# Designing a minibinder interface for the ribonuclease P protein

The starting design was a 73-residue minibinder that set two helices and an acidic loop against the ribonuclease P protein component from Alphaproteobacteria. All structures and effects here were computed, not measured, and real binding may differ.

Target sequence: MPARPPRLKQRREFQRVAAKGQRAARPGLVLQALPAPGQPLRVGFTTTKKLGNAVTRNRARRRLREAARLLLGDGRTAGFNLVLIGRDATATRDFETLLGDLRGALRQAGVSPAQRVAEPVR

Starting binder: ESEEEKDDRQIAFFQSLYARADEKEADLLTDAIMVIIGGPEDEEDEPLTEEEYNKAMATLNKFAKKNGVPEFQ

Modelled complex:
Amino acid sequence: MPARPPRLKQRREFQRVAAKGQRAARPGLVLQALPAPGQPLRVGFTTTKKLGNAVTRNRARRRLREAARLLLGDGRTAGFNLVLIGRDATATRDFETLLGDLRGALRQAGVSPAQRVAEPVR
Amino acid sequence: ESEEEKDDRQIAFFQSLYARADEKEADLLTDAIMVIIGGPEDEEDEPLTEEEYNKAMATLNKFAKKNGVPEFQ
Repeated sequence: MPARPPRLKQRREFQRVAAKGQRAARPGLVLQALPAPGQPLRVGFTTTKKLGNAVTRNRARRRLREAARLLLGDGRTAGFNLVLIGRDATATRDFETLLGDLRGALRQAGVSPAQRVAEPVR
Repeated sequence: ESEEEKDDRQIAFFQSLYARADEKEADLLTDAIMVIIGGPEDEEDEPLTEEEYNKAMATLNKFAKKNGVPEFQ
């Protein structure tokens, strides 16, 4: 069972990733990815805010946490600080489609599993 | 215009601003954008007030106008 990725928890970490990271927008989320060489993967979650609508934001965050657990929780990805941003559609989008969005956003931002680079590349 | 279409326009608007921003400008934009997007869940989840939204959006629209990006309505 995949584990939950370690979290980014501080506002300043979110700010750094937002200002300096690569951005990949999909209908189900926006991904921000900042390389962090030599560091473990860390993932932060937030949403676009709407006036007075906390319930939809909480559902979107839950769905993004689960998507991240499924796609990034096997320990094979490292060297990034990521922020996943929920959008209006995140709370209601078909979950398999949401997984596809995250998978595509990760690819677009250059976030891939660490290679098993024993040096001999064939 | 649907809520989803407006959300798409807002995301595209933010991306357009970052595309025109140098490093210092991107930091300033991020301060305002994070009022709208929000930060870490564990730290704060207060509702966005209309005053906060209008103030943040005014900052972003001022940058947009100066840099030839249509203001967000």

On binder helix 1, Asp7 and Asp8 formed salt bridges with target Arg87, while Ile11 rested on target Val30. Helix 2 lay along the target helix running from Arg11 to Ala19. The following loop hydrogen-bonded through its backbone to target Thr46, placed Pro40 against target Phe14, and presented acidic side chains to target Arg57, Arg61 and Arg65.

Every mutation was in the binder. Each mutant was built from, and compared with, the best design so far, called the reference.

## Helix 1 and the acidic loop

Gln15Arg replaced a helix 1 glutamine that only grazed target Ala25. Predicted affinity fell sharply, and the binder could no longer be placed reliably. A longer, positive side chain may have been unwelcome on this arginine-rich surface. The starting design remained the reference.

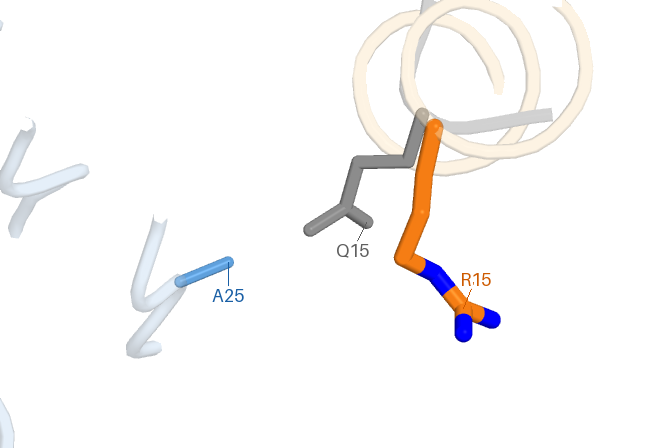
Gln15Arg overlaid on the earlier pose near target Ala25, with the old side chain gray, the new one orange and target residues blue. These views use one predicted model apiece and draw its polar contacts as dashes; the discussion ignores those that don't recur across predictions.

Tyr18Glu changed the helix 1 tyrosine that leaned on target Arg23. This was predicted to be very damaging, leaving no dependable binding mode. Glutamate can pair with arginine, but charge apparently could not substitute for the ring's broad surface.

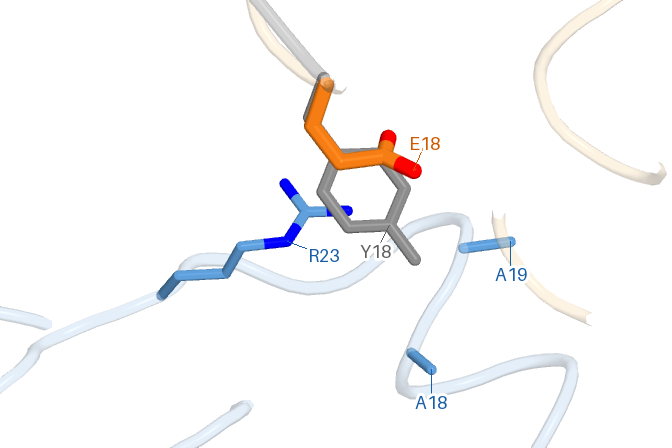
Tyr18Glu overlaid on the earlier pose, with target Ala18, Ala19 and Arg23.

The next mutant combined Glu3Leu and Asp42Trp. Glu3, on helix 1, sat near the like-charged target Asp88, and loop residue Asp42 brushed target Lys9. The pair was predicted to be harmful. Its placement was uncertain, and any relief of charge repulsion could not be separated from the effect of the bulky tryptophan.

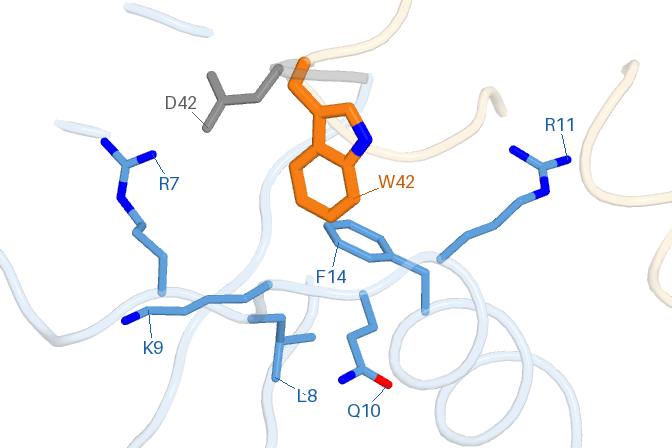
Asp42Trp with target Arg7 through Arg11 and Phe14.

Asp8Glu lengthened an acid bridged to target Arg87, while Glu43Leu removed a loop charge in slight contact with target Arg11. Together they caused a large fall in predicted affinity, and no trustworthy complex emerged. The salt bridge might have been sensitive to length, though the leucine could equally have been responsible.

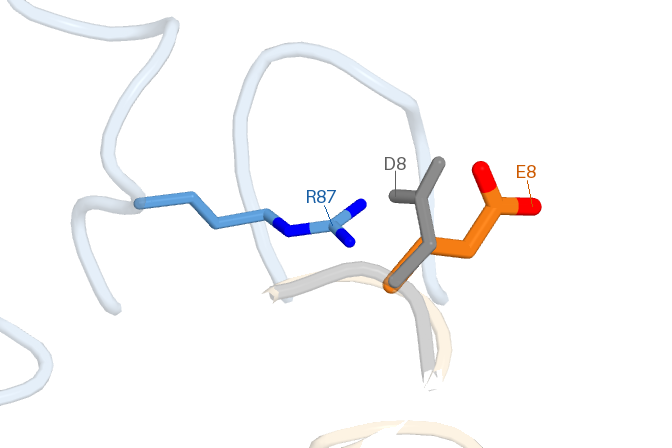
Asp8Glu overlaid on the earlier pose beside target Arg87.

Tyr18Pro and Asp42Ile replaced the ring against target Arg23 and the aspartate near target Lys9. The combination was predicted to be severely harmful, with the binder's position unresolved. Proline both removes the ring and tends to break helices, making it a plausible but unisolated cause.

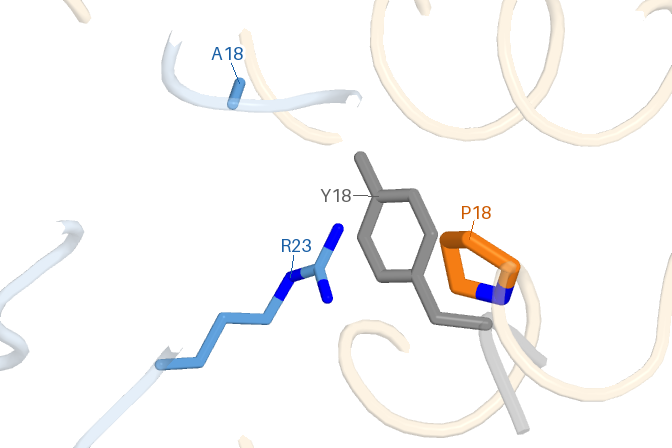
Tyr18Pro overlaid on the earlier pose, with target Ala18 and Arg23.

Glu4Asp shortened a helix 1 acid that had no consistent partner. Predicted affinity rose, and this mutant became the reference. Asp4 lay against target Arg87, forming a salt bridge and a hydrogen bond involving the backbone. Since the charge was unchanged, the shorter side chain probably positioned its carboxylate better.

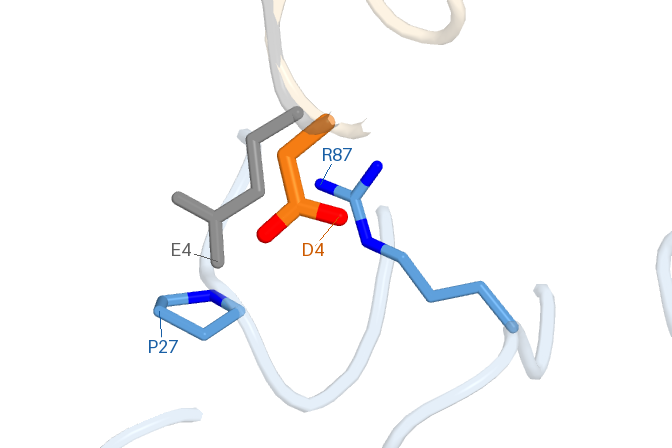
Glu4Asp near target Pro27 and Arg87, with the old binder overlaid on the new pose.

Phe14Tyr added a hydroxyl to a ring on binder helix 1 that made no lasting target contact. It was predicted to be highly damaging, and the docking became unreliable. Interface contacts did not explain this; the hydroxyl may have disturbed the binder's own packing.

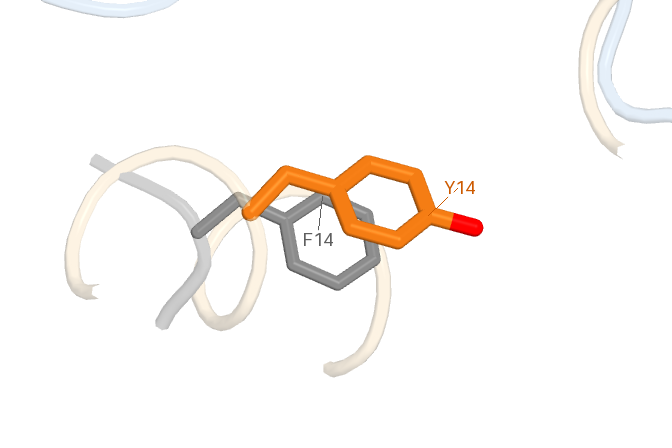
Phe14Tyr in the binder, with no target residue close enough to draw.

Tyr18Asn put a small amide in place of the ring, which in the current reference covered target Gln15, Ala18 and Ala19. Predicted affinity fell steeply, with no clear bound arrangement. Asparagine was probably too short and polar to cover the alanine methyl groups.

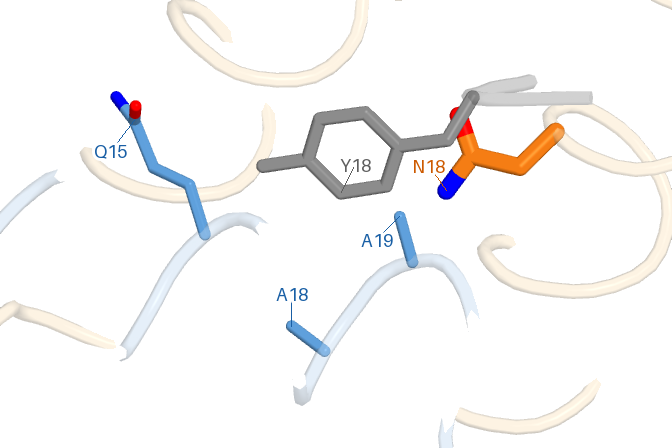
Tyr18Asn facing target Gln15, Ala18 and Ala19.

Tyr18Gln offered that patch a longer amide, and came with Glu3Leu. Glu3 now bridged to target Lys50 while remaining near target Asp88. This mutant was predicted to be very harmful and could not be positioned with confidence. Losing the ring would fit the earlier results, but losing the salt bridge may also have mattered.

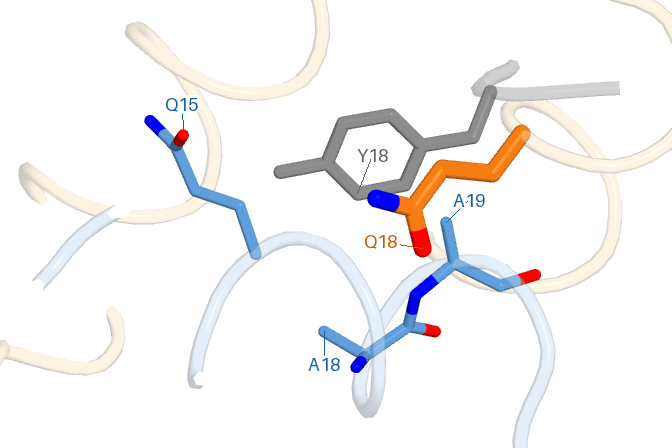
Tyr18Gln facing target Gln15, Ala18 and Ala19.

## Helix 2 between target Arg11 and Lys49

Met34Tyr exchanged a helix 2 methionine lying against target Arg11 for an aromatic residue. It was predicted to be advantageous and joined Glu4Asp in the reference. Tyr34 made a backbone-mediated hydrogen bond with target Lys49, while binder Ile11 lost a contact with target Arg23. The new bond may have outweighed that loss.

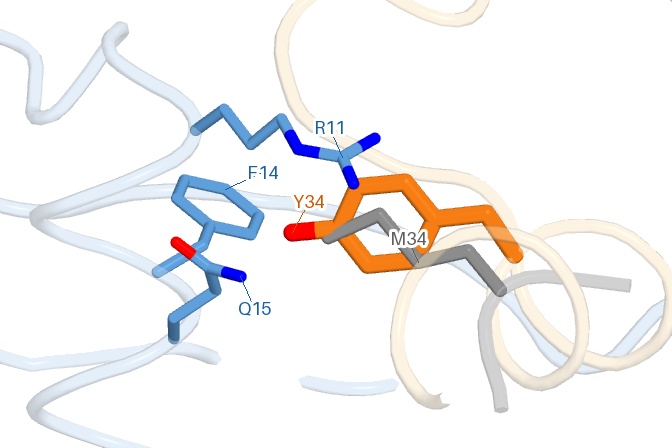
Met34Tyr with target Arg11, Phe14 and Gln15.

Glu3Leu was then paired with Asp27Glu. Glu3 had bridged to target Lys50, and Asp27, on helix 2, held target Arg11 through a salt bridge and a backbone hydrogen bond. A large fall in predicted affinity followed. Glu27 kept the hydrogen bond, but both salt bridges vanished, as did binder Asp45's contact with target Ala54. New contacts from binder Asp7 and Tyr34 to target Thr48 and Arg11, respectively, apparently did not compensate. The lost charge pairs were a likely cause, though neither mutation was tested alone.

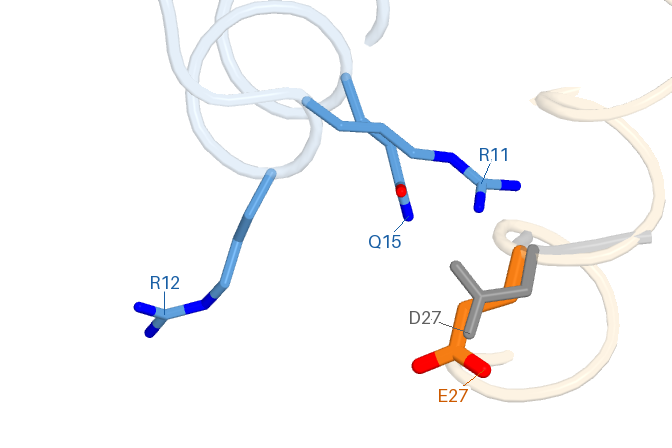
Asp27Glu with target Arg11, Arg12 and Gln15.

Val35Ala trimmed a helix 2 residue at the fringe of target Lys49. The change was predicted to be harmful. Alanine kept that marginal contact, while binder Asp45 came away from target Ala54. The contacts explained little, although valine might have supported the neighbouring loop.

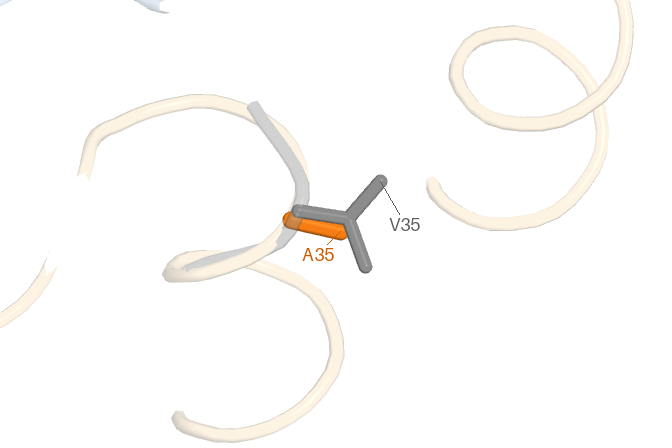
Val35Ala, with no target residue close enough to draw.

## The turn beside target Thr46

Gly38Met added a side chain to a loop glycine whose backbone hydrogen-bonded with target Thr46 and Thr47. Predicted affinity fell markedly. Met38 retained those bonds and reached target Lys49, but binder Asp4 lost its hydrogen bond to target Arg87, binder Asp27 its salt bridge to target Arg11, and binder Pro40 its contact with target Lys9. Accommodating methionine seemed to shift the wider interface.

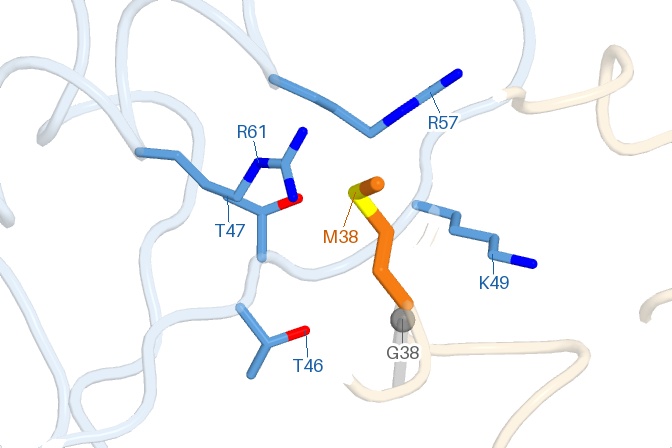
Gly38Met among target Thr46, Thr47, Lys49, Arg57 and Arg61.

Gly39Val altered the adjacent glycine, which only skimmed target Phe14 and Thr46. It was predicted to be strongly damaging. Valine made just faint contact with target Phe45 and Thr46. Meanwhile, binder Gly38 lost its backbone bond to target Thr47, and binder Pro40 left target Lys9 and Arg11. The turn probably needed glycine's small size or backbone freedom.

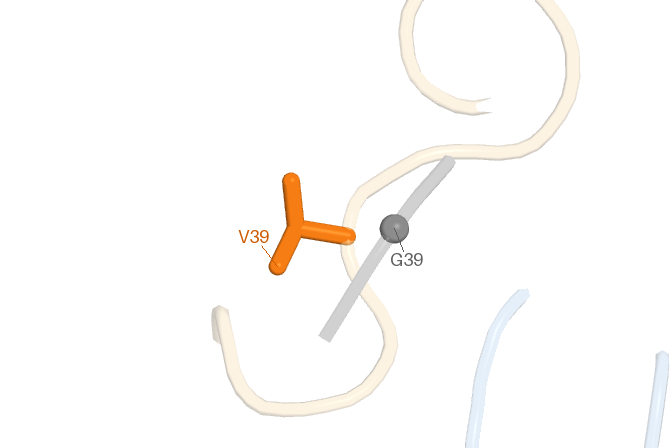
Gly39Val, with no target residue near enough to show.

Ile36Tyr came with Asp42Glu. Both original residues held target Lys49, Ile36 by a bond between backbones at the end of helix 2 and Asp42 by a salt bridge. Predicted affinity fell far below the reference, and no credible placement remained. Either larger side chain could have upset the fit around that lysine.

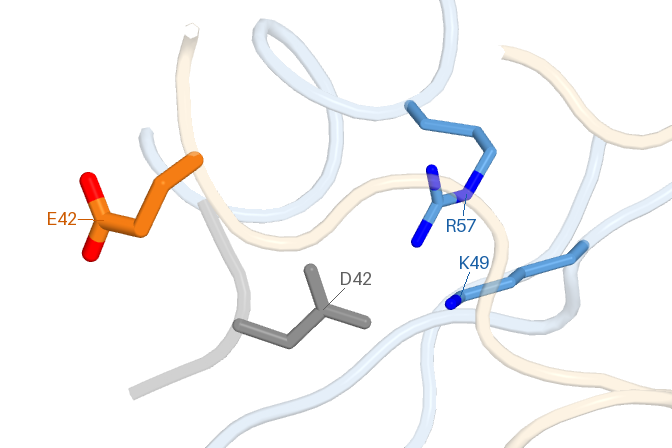
Asp42Glu overlaid on the earlier pose, with target Lys49 and Arg57.

Ile37Val removed one carbon from a loop residue lightly touching target Thr46 through Lys49. Even this was predicted to be very harmful. Valine settled against target Thr48, but binder Asp27 lost its salt bridge to target Arg11, suggesting that the smaller residue changed how the binder was seated.

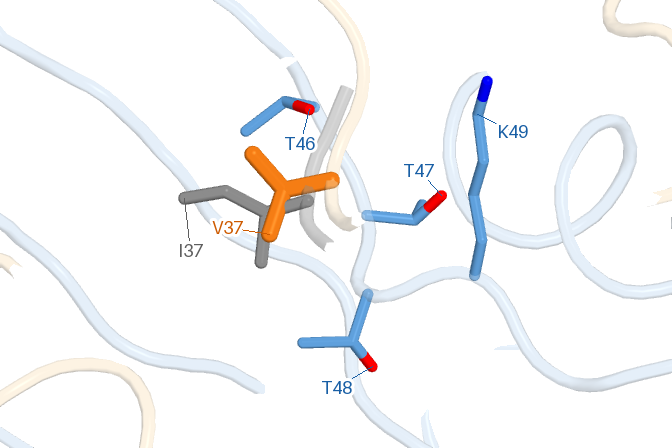
Ile37Val beside target Thr46, Thr47, Thr48 and Lys49.

## Helix 1 and the far end of the loop

Tyr18Met placed a flexible hydrophobic side chain where the ring rested on target Ala18 and Ala19. The predicted loss of affinity was large, and the complex was poorly defined. Taken with the other replacements, this suggested that hydrophobicity alone was insufficient and tyrosine's shape mattered.

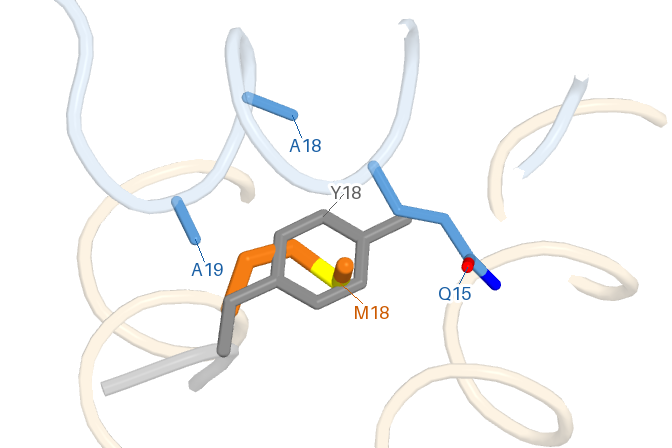
Tyr18Met with target Gln15, Ala18 and Ala19.

Leu48Ser put a small polar residue in place of a loop leucine pressed against target Lys49. The mutation was predicted to be helpful and was carried into the reference. Serine itself had only slight contact with target Lys49 and Leu51. However, binder Ile37 now met target Ile85, and binder Glu46 gained a backbone hydrogen bond with target Lys49. Binder Asp42 lost its bridge to that lysine, and binder Asp45 its contact with target Ala54. Removing bulk probably let the loop settle differently.

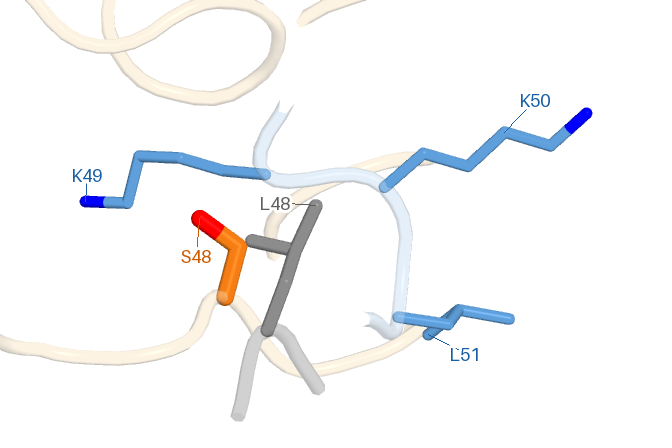
Leu48Ser beside target Lys49, Lys50 and Leu51.

Lys6Arg and Asp7Gln changed neighbours on helix 1. Lys6 had no persistent target contact, and Asp7 by now scarcely reached target Arg87. Predicted affinity rose, and both mutations were kept. Gln7 lay against target Arg87 and hydrogen-bonded to it, Arg6 still had no regular partner, and binder Ala26 lost a backbone hydrogen bond to target Gln15. The contacts pointed toward the glutamine, but its contribution was not isolated.

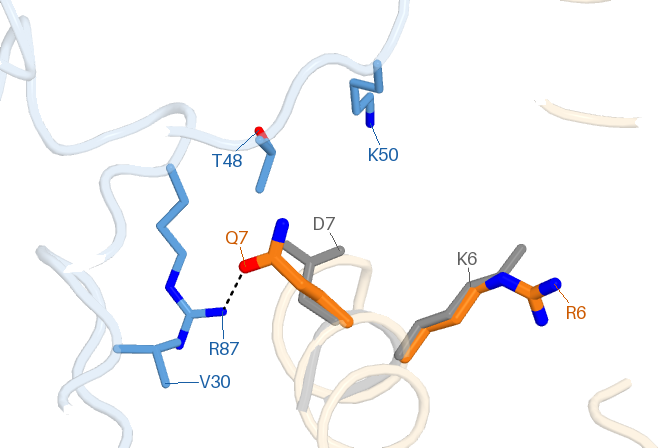
Asp7Gln and Lys6Arg with target Val30, Thr48, Lys50 and Arg87.

## The whole interface

The best design carried Glu4Asp, Lys6Arg, Asp7Gln, Met34Tyr and Leu48Ser. Its predicted affinity was far above that of the start, and its interface was modelled with confidence.

Final binder: ESEDERQDRQIAFFQSLYARADEKEADLLTDAIYVIIGGPEDEEDEPSTEEEYNKAMATLNKFAKKNGVPEFQ

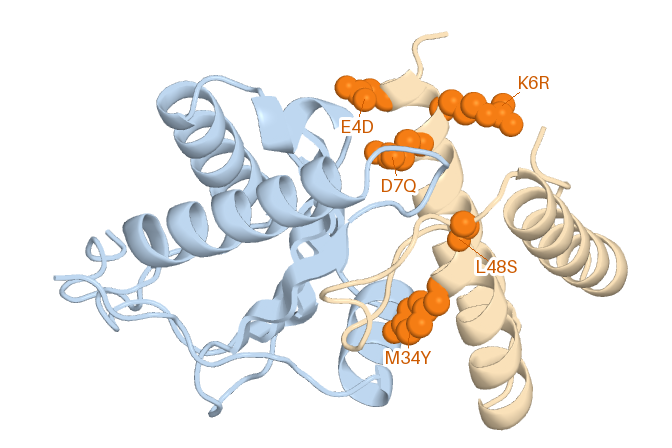
The final complex, with the target pale blue, the binder pale orange and side chains that differ from the start as orange spheres.

The predictions favored carefully placed acids against this basic target: binder Glu3 at target Lys50, Asp4 and Asp8 at target Arg87, Asp27 and Asp31 at target Arg11, and Asp45 at target Arg57 and Arg61. Reach mattered as well as charge, with aspartate preferred to glutamate at position 4. Neutral hydrogen bonding came from binder Gln7 at target Arg87, and from binder Gln15 at target Arg23 and the nearby backbone.

For packing, they favored binder Tyr18 over the target's alanine patch and Ile37 against target Ile85, alongside Ile11 on target Val30 and Pro40 on target Phe14. Tyrosine was preferred to methionine at position 34, although its hydrogen bond did not persist in the final model. Glycines at binder positions 38 and 39 and a small serine at 48 suited the close backbone approach to target Thr46, Thr47 and Lys49. The predictions argued against replacing binder Tyr18, putting arginine at binder position 15, adding a hydroxyl to binder Phe14, enlarging either glycine, or trimming binder Val35 or Ile37.